Researcher: The target is the biotin carboxyl carrier protein subunit of Butyrivibrio acetyl-CoA carboxylase, or possibly one domain of it: MNSLKEYGDLFLKLNLSELSIQEGDFSLVLKKSDSDQVKRAVAPAQTHPDPEAEEAPEVPETTGTAVKAPLLGIFEELTGDRIPIKEGDHVKKGDVLCTIEAMKMLNEVVATAEGTVVKICANPGDLVEYNQELFIIE

The starting binder is an antibody Fv: VH: EVQLEESGGGLVTPGGSLRLSCAASGYIISEHDMSWVRQTPEKRLEWVAFIRSNGSNPSYPDTVKGRFTISRDDAKNTLYLQMSSLQSEDTAMYYCTRSFRGGYDYWGRGTTLTVSS VL: QAVVTQESALTTSPGETVTLTCRSSTGAITDSHIVNWVQEKPDHLFTGLIGALGKRLAGVPVRFSGSLIGGKAALTITGAQTEDEAIYFCALYSQGKTVFGGGTKLTVL

The two are predicted to dock like this:
């Protein structure tokens, strides 16, 4: 059983708006204010338009929907009775594409749109960071 | 088996330039992140460059940023470190290493750079 | 800039359990940090031991384990062997940058 501190740390680390835990008779619900959470979750929402956002060098244009890592962890292919996703595969919204191992848990990453996987941006065993692009779906 | 072999070290005067090479065998470098790490004469390890498997977003510590450039030639299965504006503090044994699962699992035997007048 | 600190030297005996520690000058090491461990043997033979999340890298004996204890990273050798005599470095990774500790010389007598 994880401690209250571990659940609280997970809630803050993942920037969740709500976390609900039930283990036997134990129940815990953590929630964050929408106004504060939205401002920080959408951060960096500039309260003033600041010109320090430099013109970046050409960022590669994504032609489809990017599926991004929800947390820092190790990118892994699907295993067991699930076949790893390959470029060219068709997926539906909600299909599990890969897992990210973090905080002693396997976190499933799901397709955010229906379409064809045209690019896989990480390799098994890679350390991936929050918001790193993992798949491009068109 | 996996082997990494560094080359190109030598003696350079301050302000000079040198390119290190790291030939990989037993795996395909385009499938893995790679790093350069150096060990100083004081036996301290210092990370000096990182490059992702897809070649994007190379990174460097502030001590070498702007002077060192990591690159890769996937067709030759070779990693490079271009060094310029070399200083005496850059004297070290330089290792290439594979980044895997958040660690450095394979290392070369190193190549020595000495920066001296 | 973070400074990563390790014990300079530790001594153990064959069969004993020994724990090496690694701490950051910027505060407690948590699950939001990635810590890894590297072994150096003579002559400059480096091998990776522990990657992210305390996981052993391929080919590493099961007697090596990584963990977080009291805001420090720890490398535990359960049942130390004479061939474990080496220098052990921890490294702290964050946002594409790595800082190594000074290394711990482990002697096995």
């Amino acid at each position: 059983m994880n401690s209250l501190k571990e659940y609280g740390d997970l809630f803050l680390k993942l920037n969740l708006s709500e976390l609900s835990i039930q283990e036997g008779d134990f129940s815990l619900v953590l929630k964050k204010s929408d106004s504060d959470q939205v401002k920080r979750a959408v951060a960096p929402a500039q309260t003033h338009p600041d010109p320090e956002a430099e013109e970046a060098p050409e960022v590669p244009e994504t032609t489809g929907t990017a599926v991004k890592a929800p947390l820092l962890g190790i990118f892994e292919e699907l295993t067991g009775d699930r076949i790893p996703i390959k470029e060219g595969d068709h997926v539906k919204k909600g299909d599990v594409l890969c897992t990210i191992e973090a905080m002693k848990m396997l976190n499933e990453v799901v397709a955010t749109a229906e379409g064809t996987v045209v690019k896989i941006c990480a390799n098994p065993g890679d350390l991936v960071e929050y918001n790193q692009e993992l798949f491009i779906i068109e | 088996e996996v082997q990494l072999e560094e080359s190109g070290g030598g003696l350079v005067t301050p302000g000079g330039s040198l390119r290190l090479s790291c030939a990989a065998s037993g795996y395909i470098i385009s499938e893995h992140d790679m790093s350069w790490v150096r060990q100083t004469p004081e036996k301290r390890l210092e990370w000096v460059a990182f490059i992702r498997s897809n070649g994007s977003n190379p990174s460097y510590p502030d001590t070498v940023k702007g002077r060192f450039t990591i690159s890769r030639d996937d067709a030759k299965n070779t990693l490079y470190l271009q060094m310029s504006s070399l200083q005496s503090e850059d004297t070290a044994m330089y290792y290439c290493t594979r980044s895997f699962r958040g660690g450095y699992d394979y290392w070369g035997r190193g190549t020595t750079l000495t920066v001296s007048s | 800039q973070a400074v990563v600190t390790q014990e300079s030297a530790l001594t153990t005996s064959p069969g004993e359990t020994v724990t090496l520690t690694c701490r950051s000058s910027t505060g407690a090491i948590t699950d939001s940090h990635i810590v890894n461990w590297v072994q150096e043997k003579p002559d400059h033979l480096f091998t990776g031991l522990i990657g992210a999340l305390g996981k052993r890298l391929a080919g590493v004996p099961v007697r090596f384990s990584g963990s977080l204890i009291g805001g420090k990273a720890a490398l535990t050798i359960t049942g130390a062997q004479t061939e474990d005599e080496a220098i052990y470095f921890c490294a702290l990774y964050s946002q594409g940058k790595t800082v190594f500790g000074g290394g711990t010389k482990l002697t096995v007598l």

Where do they meet?

Modeller: Every structure and verdict on binding here is computed, not measured. Numbering is sequential along each chain; H: and L: mark heavy and light chains, and unprefixed residues are the target's. The heavy loops meet N123, G125 and E76. The light loops cover hydrophobic L72, I74 and L127 and reach E101 and E129.

Researcher: In CDR-H2, H:R52 grazes L127, E129 and Q132. In CDR-L1, L:D31 lies against M103 and has a backbone hydrogen bond with K13. Would you expect H:R52L+L:D31L to loosen the hold?

Modeller: Yes, it is predicted to loosen, and no reliable pose emerges. Leucine may suit these partly charged surroundings poorly, but either substitution could be responsible.

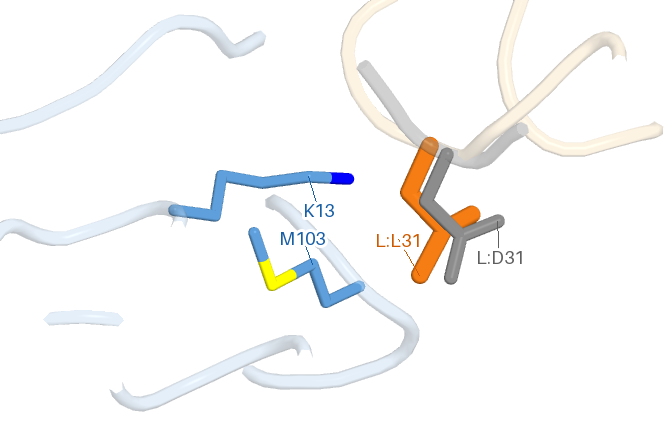
L:D31L overlaid on the earlier pose near K13 and M103, with the old side chain gray, the new orange and the target blue. The close-ups each come from a single predicted structure, whose polar contacts are dashed; the text follows the consensus of the predictions, so the two can differ.

Researcher: L:A52 in CDR-L2 rests on I74. Statement: L:D31E+L:A52P would impair recognition. True?

Modeller: True, predicted recognition suffers, and the placement becomes uncertain. Glutamate keeps the charge, so its extra length or proline's backbone constraint may be at fault.

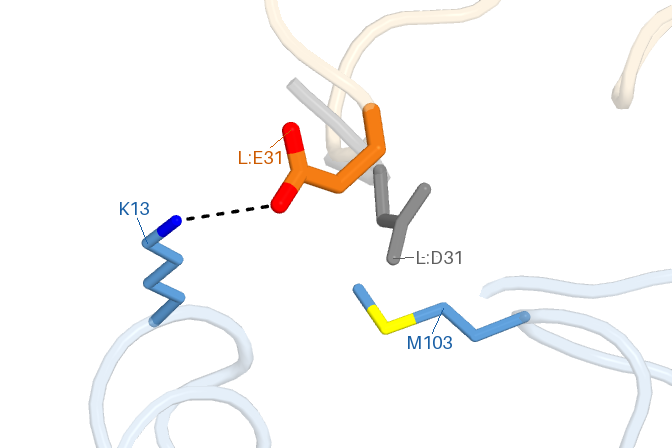
L:D31E with K13 and M103.

Researcher: H:G55 has no stable contact, and L:S32 touches K13. Is H:G55T+L:S32A an improvement?

Modeller: Yes, a predicted improvement, and it becomes the incumbent, the design to beat. H:T55 still lacks a partner, and L:A32 brushes L72. The binder shifts, giving H:S53 a hydrogen bond to D126 while H:R101 loses its packing against G125. The gain may therefore be indirect.

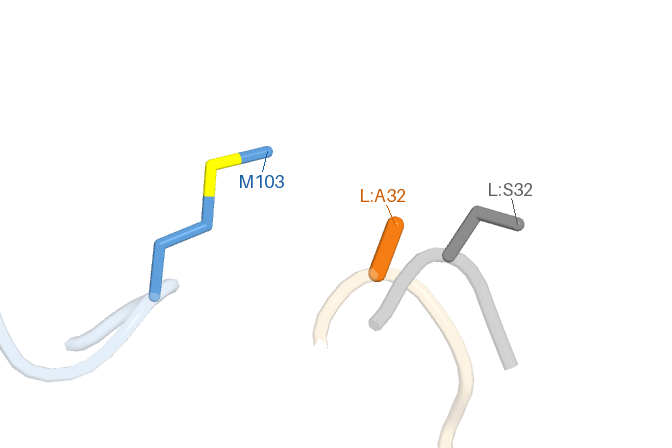
L:S32A near M103, with the old binder overlaid on the new pose.

Researcher: L:A52 still meets I74, and L:G96 in CDR-L3 has a backbone hydrogen bond with E129. Would L:A52F+L:G96K hurt the grip?

Modeller: No, predicted binding holds steady, so the incumbent stays. Phenylalanine also rests on I74, while lysine hardly reaches E129. H:R52 gains contact with Q132 and H:S53 loses its bond to N123, so gains and losses may cancel.

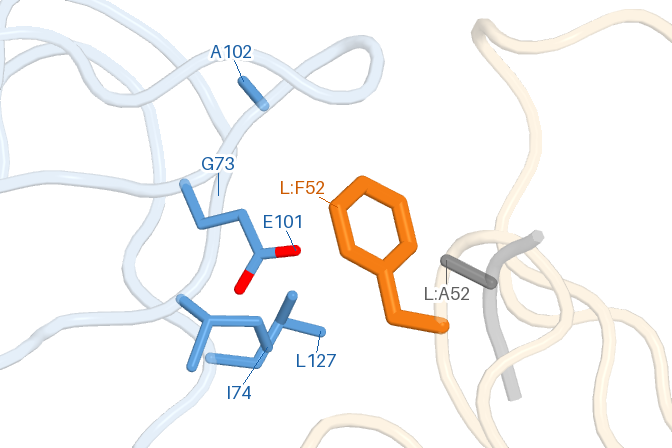
L:A52F with I74, E101, A102 and L127.

Researcher: H:N54 touches C121 and hydrogen-bonds to its backbone. In CDR-H3, H:R101 contacts I74, salt-bridges E76 and bonds backbone to backbone with G125. H:G102 skims I74 and G125, and L:A32 skims L72. Is H:N54G+H:R101G+H:G102T+L:A32G deleterious?

Modeller: Yes, strongly deleterious in the prediction, with no dependable pose. Three new glycines remove side chains and add flexibility; losing the E76 salt bridge is one plausible cause.

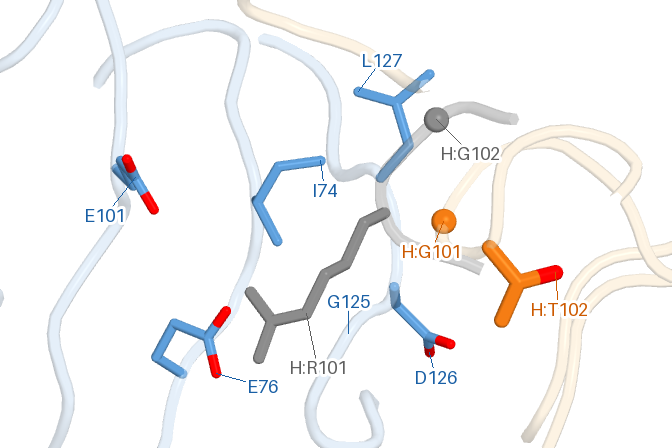
H:R101G+H:G102T overlaid on the earlier pose near I74, E76 and G125.

Researcher: L:L53 lies against E101 and A102. Is binding preserved with H:R101P+L:L53V?

Modeller: No, predicted binding falls sharply and the pose is unresolved. Proline has neither arginine's charge nor a backbone NH to donate, which could matter beside E76 and G125, though the valine may contribute.

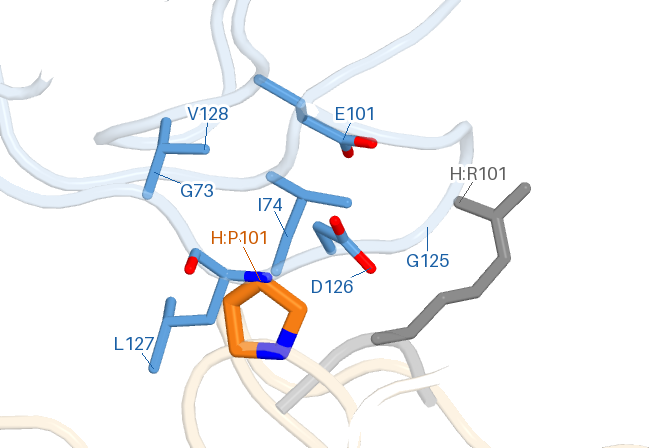
H:R101P overlaid on the earlier pose near I74, E101 and G125.

Researcher: L:K55 forms a salt bridge with E101. Would you expect H:R101H+L:K55T to loosen the hold?

Modeller: Yes, the modelled hold is far looser, without a trustworthy pose. Histidine is short and mostly neutral, and threonine is uncharged, so both E76 and E101 probably lose a positive partner.

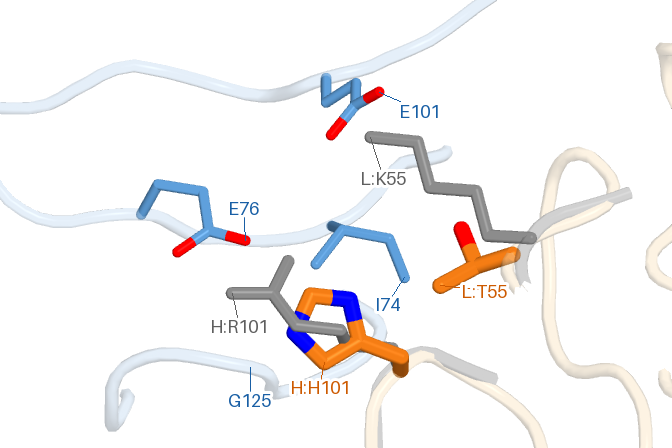
H:R101H+L:K55T overlaid on the earlier pose near E76 and E101.

Researcher: H:D33 in CDR-H1 sits near D126, another acid, and H:N54 meets C121. Statement: H:D33S+H:N54R would impair recognition. True?

Modeller: Not true; predicted recognition improves greatly, making this the incumbent. H:R54 stretches along I120 to N123, salt-bridges E87 and hydrogen-bonds to N123 and the I120 backbone. H:S33 makes no lasting contact but presumably relieves repulsion. H:S53 loses its N123 bond, while H:E31 gains a backbone bond there, H:R52 meets Q132 and H:T55 meets C121. Both substitutions suit an acidic surface, and their shares cannot be separated.

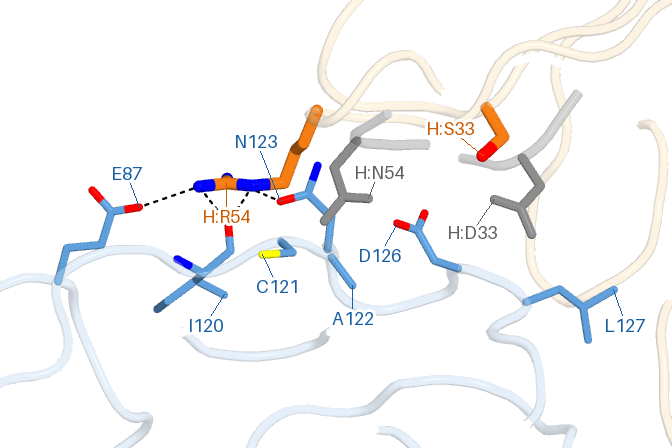
H:D33S+H:N54R with E87, I120 to N123, and D126.

Researcher: L:L53 now touches only E101, and L:T98 has no regular partner. Is L:L53D+L:T98W an improvement?

Modeller: No, it is computed to be on par, and the incumbent stays. L:D53 touches K104 but sits near like-charged E101, and L:W98 grazes L127. H:R52 gains an E129 salt bridge and a bond to the L127 backbone, perhaps offsetting the repulsion.

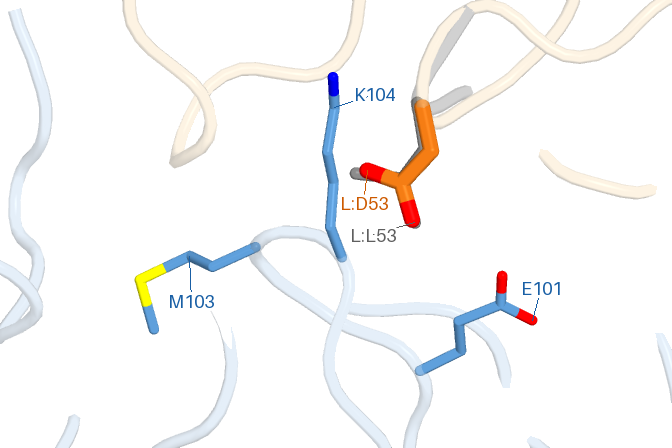
L:L53D near E101 and K104, with the old binder overlaid on the new pose.

Researcher: H:E31 bonds to N123, H:R52 meets Q132, H:R54 spans E87 and I120 to N123, and H:F100 covers G125. Would H:E31Y+H:R52H+H:R54K+H:F100W hurt the grip?

Modeller: Yes, it is expected to weaken binding. H:K54 retains only contact with C121 and A122, while H:Y31 and H:H52 make glancing contacts. Tryptophan adds P124, and new bonds appear elsewhere, including H:R101 to E101, without making up the loss. Lysine's charge alone may not replace arginine's branched hydrogen-bonding tip.

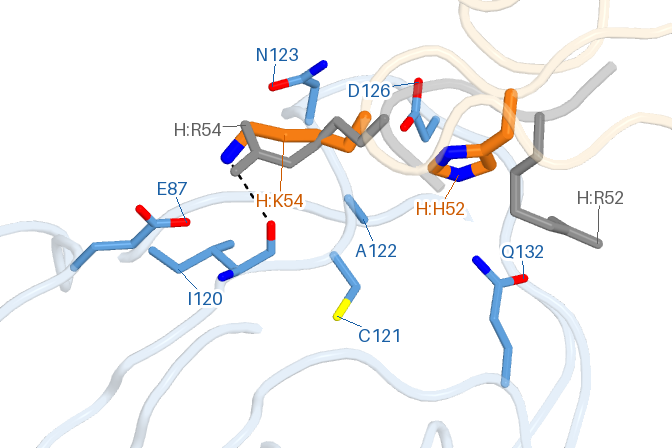
H:R52H+H:R54K with E87, C121, A122 and Q132.

Researcher: L:D31 now lies against M103 and K104. Is H:R52D+H:R54Q+H:F100S+L:D31A deleterious?

Modeller: Yes, severely so in the model, and the binder sits differently. H:D52 brings negative charge near D126. H:Q54 keeps its N123 bond but loses E87 and I120, H:S100 scarcely reaches G125, and L:A31 keeps only M103. Repulsion and lost contact probably add up.

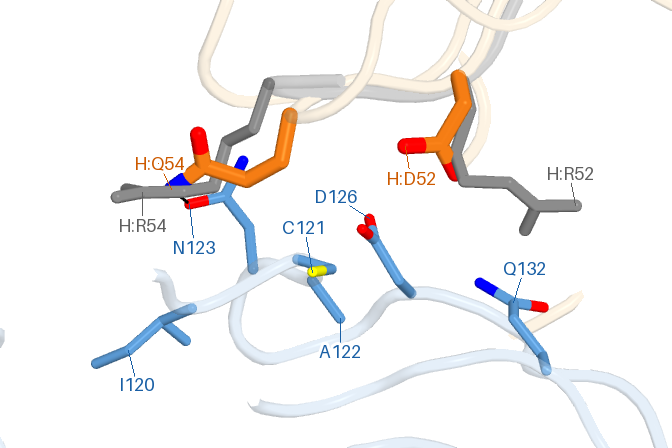
H:R52D+H:R54Q near N123 and D126, with the old binder overlaid on the new pose.

Researcher: H:E31, H:R54 and L:D31 have those same partners, and H:G102 skims I74 and G125. Is binding preserved with H:E31S+H:R54G+H:G102P+L:D31H?

Modeller: No, predicted binding is much reduced, and no credible pose results. Glycine cannot make arginine's side-chain contacts, and proline may distort CDR-H3, but neither is tested alone.

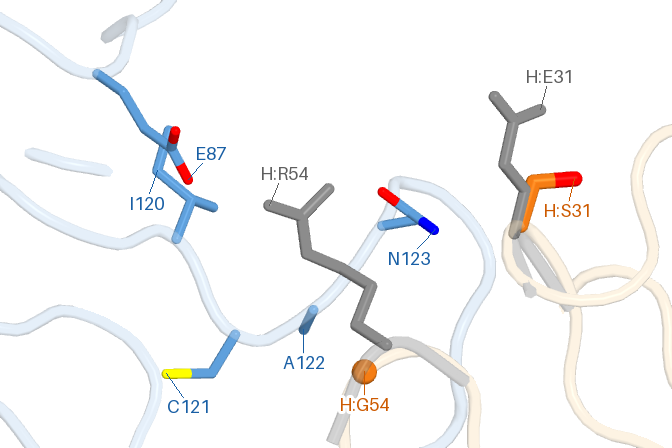
H:E31S+H:R54G overlaid on the earlier pose near E87 and I120 to N123.

Researcher: L:Y93 in CDR-L3 touches L72 and E129, hydrogen-bonding to the latter. H:F100 and H:G102 are by G125, and L:L53 by E101. Would you expect H:F100W+H:G102N+L:L53G+L:Y93V to loosen the hold?

Modeller: Yes, markedly, according to the prediction, which settles on no pose. Valine lacks tyrosine's reach and hydroxyl, and the larger CDR-H3 residues might crowd the interface.

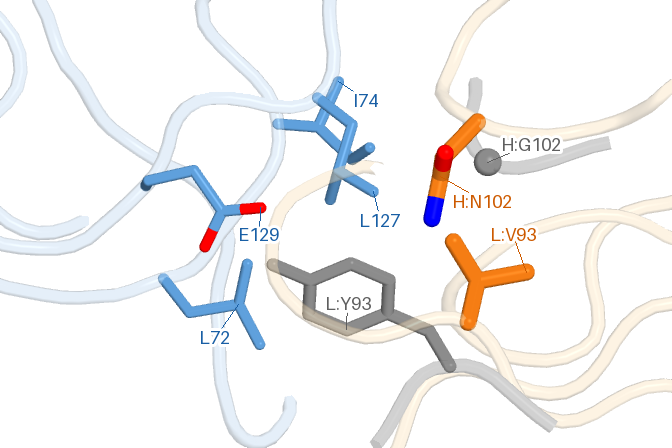
H:G102N+L:Y93V overlaid on the earlier pose near L72, I74 and E129.

Researcher: L:D31 meets M103 and K104, and L:Y93 meets L72 and E129. Statement: L:D31T+L:Y93K would impair recognition. True?

Modeller: True, predicted recognition is badly impaired. The binder shifts, threonine just brushes M103, and lysine finds no stable partner despite acidic E129. This spot seems to need ring packing more than charge, although losing L:D31 may also matter.

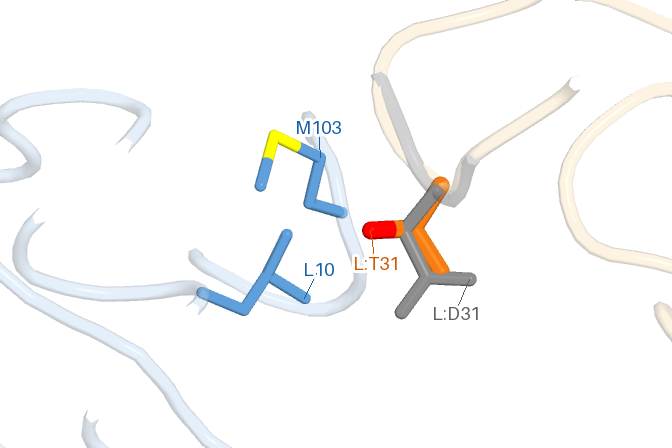
L:D31T near M103, with the old binder overlaid on the new pose.

Researcher: H:E31 bonds to N123, H:F100 covers G125, L:L53 touches E101 and L:T98 is unpartnered. Is H:E31S+H:F100Y+L:L53D+L:T98W an improvement?

Modeller: Yes, a predicted improvement and the new incumbent. H:S31 keeps the backbone bond, H:Y100 still covers G125, L:D53 neighbours E101 and L:W98 grazes L127. H:R52 salt-bridges E129, as it does with the light-chain pair alone. Since that pair is neutral, the heavy-chain pair probably tips the balance. The contacts don't show why, though removing an acid may help.

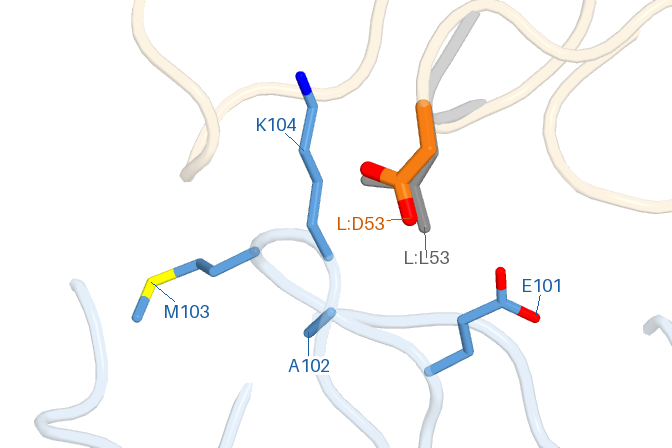
L:L53D near E101 and K104, with the old binder overlaid on the new pose.

Researcher: Which design is best overall?

Modeller: That last one, which carries H:E31S+H:D33S+H:N54R+H:G55T+H:F100Y+L:S32A+L:L53D+L:T98W. It is predicted to bind far better than the start, with moderate confidence in its interface.

Its sequence is: VH: EVQLEESGGGLVTPGGSLRLSCAASGYIISSHSMSWVRQTPEKRLEWVAFIRSRTSNPSYPDTVKGRFTISRDDAKNTLYLQMSSLQSEDTAMYYCTRSYRGGYDYWGRGTTLTVSS VL: QAVVTQESALTTSPGETVTLTCRSSTGAITDAHIVNWVQEKPDHLFTGLIGADGKRLAGVPVRFSGSLIGGKAALTITGAQTEDEAIYFCALYSQGKWVFGGGTKLTVL

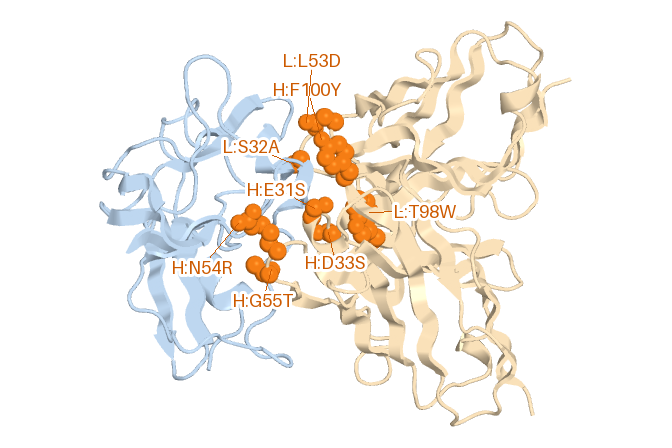
The final complex, target pale blue and binder pale orange, with side chains that differ from the start as orange spheres.

Researcher: What does this target want from a binder?

Modeller: The predictions favor long, positive side chains facing its acids: H:R54 for E87 and the I120 to N123 stretch, H:R101 for E76 and E101, H:R52 for E129, and L:K55 for E101. They favor small neutral residues at H:31 and H:33, phenylalanine or tyrosine at H:100 over G125, and L:Y93 for both packing and an E129 hydrogen bond. L:I34 and L:A52 supply hydrophobic contact with L72, L127 and I74.

They disfavor shortening those arginines, placing acids near D126 and introducing loop prolines, although an acid at L:53 is tolerated. Every variant replacing L:D31 or H:G102 also fares worse. Because substitutions always come in groups, each preference remains an inference.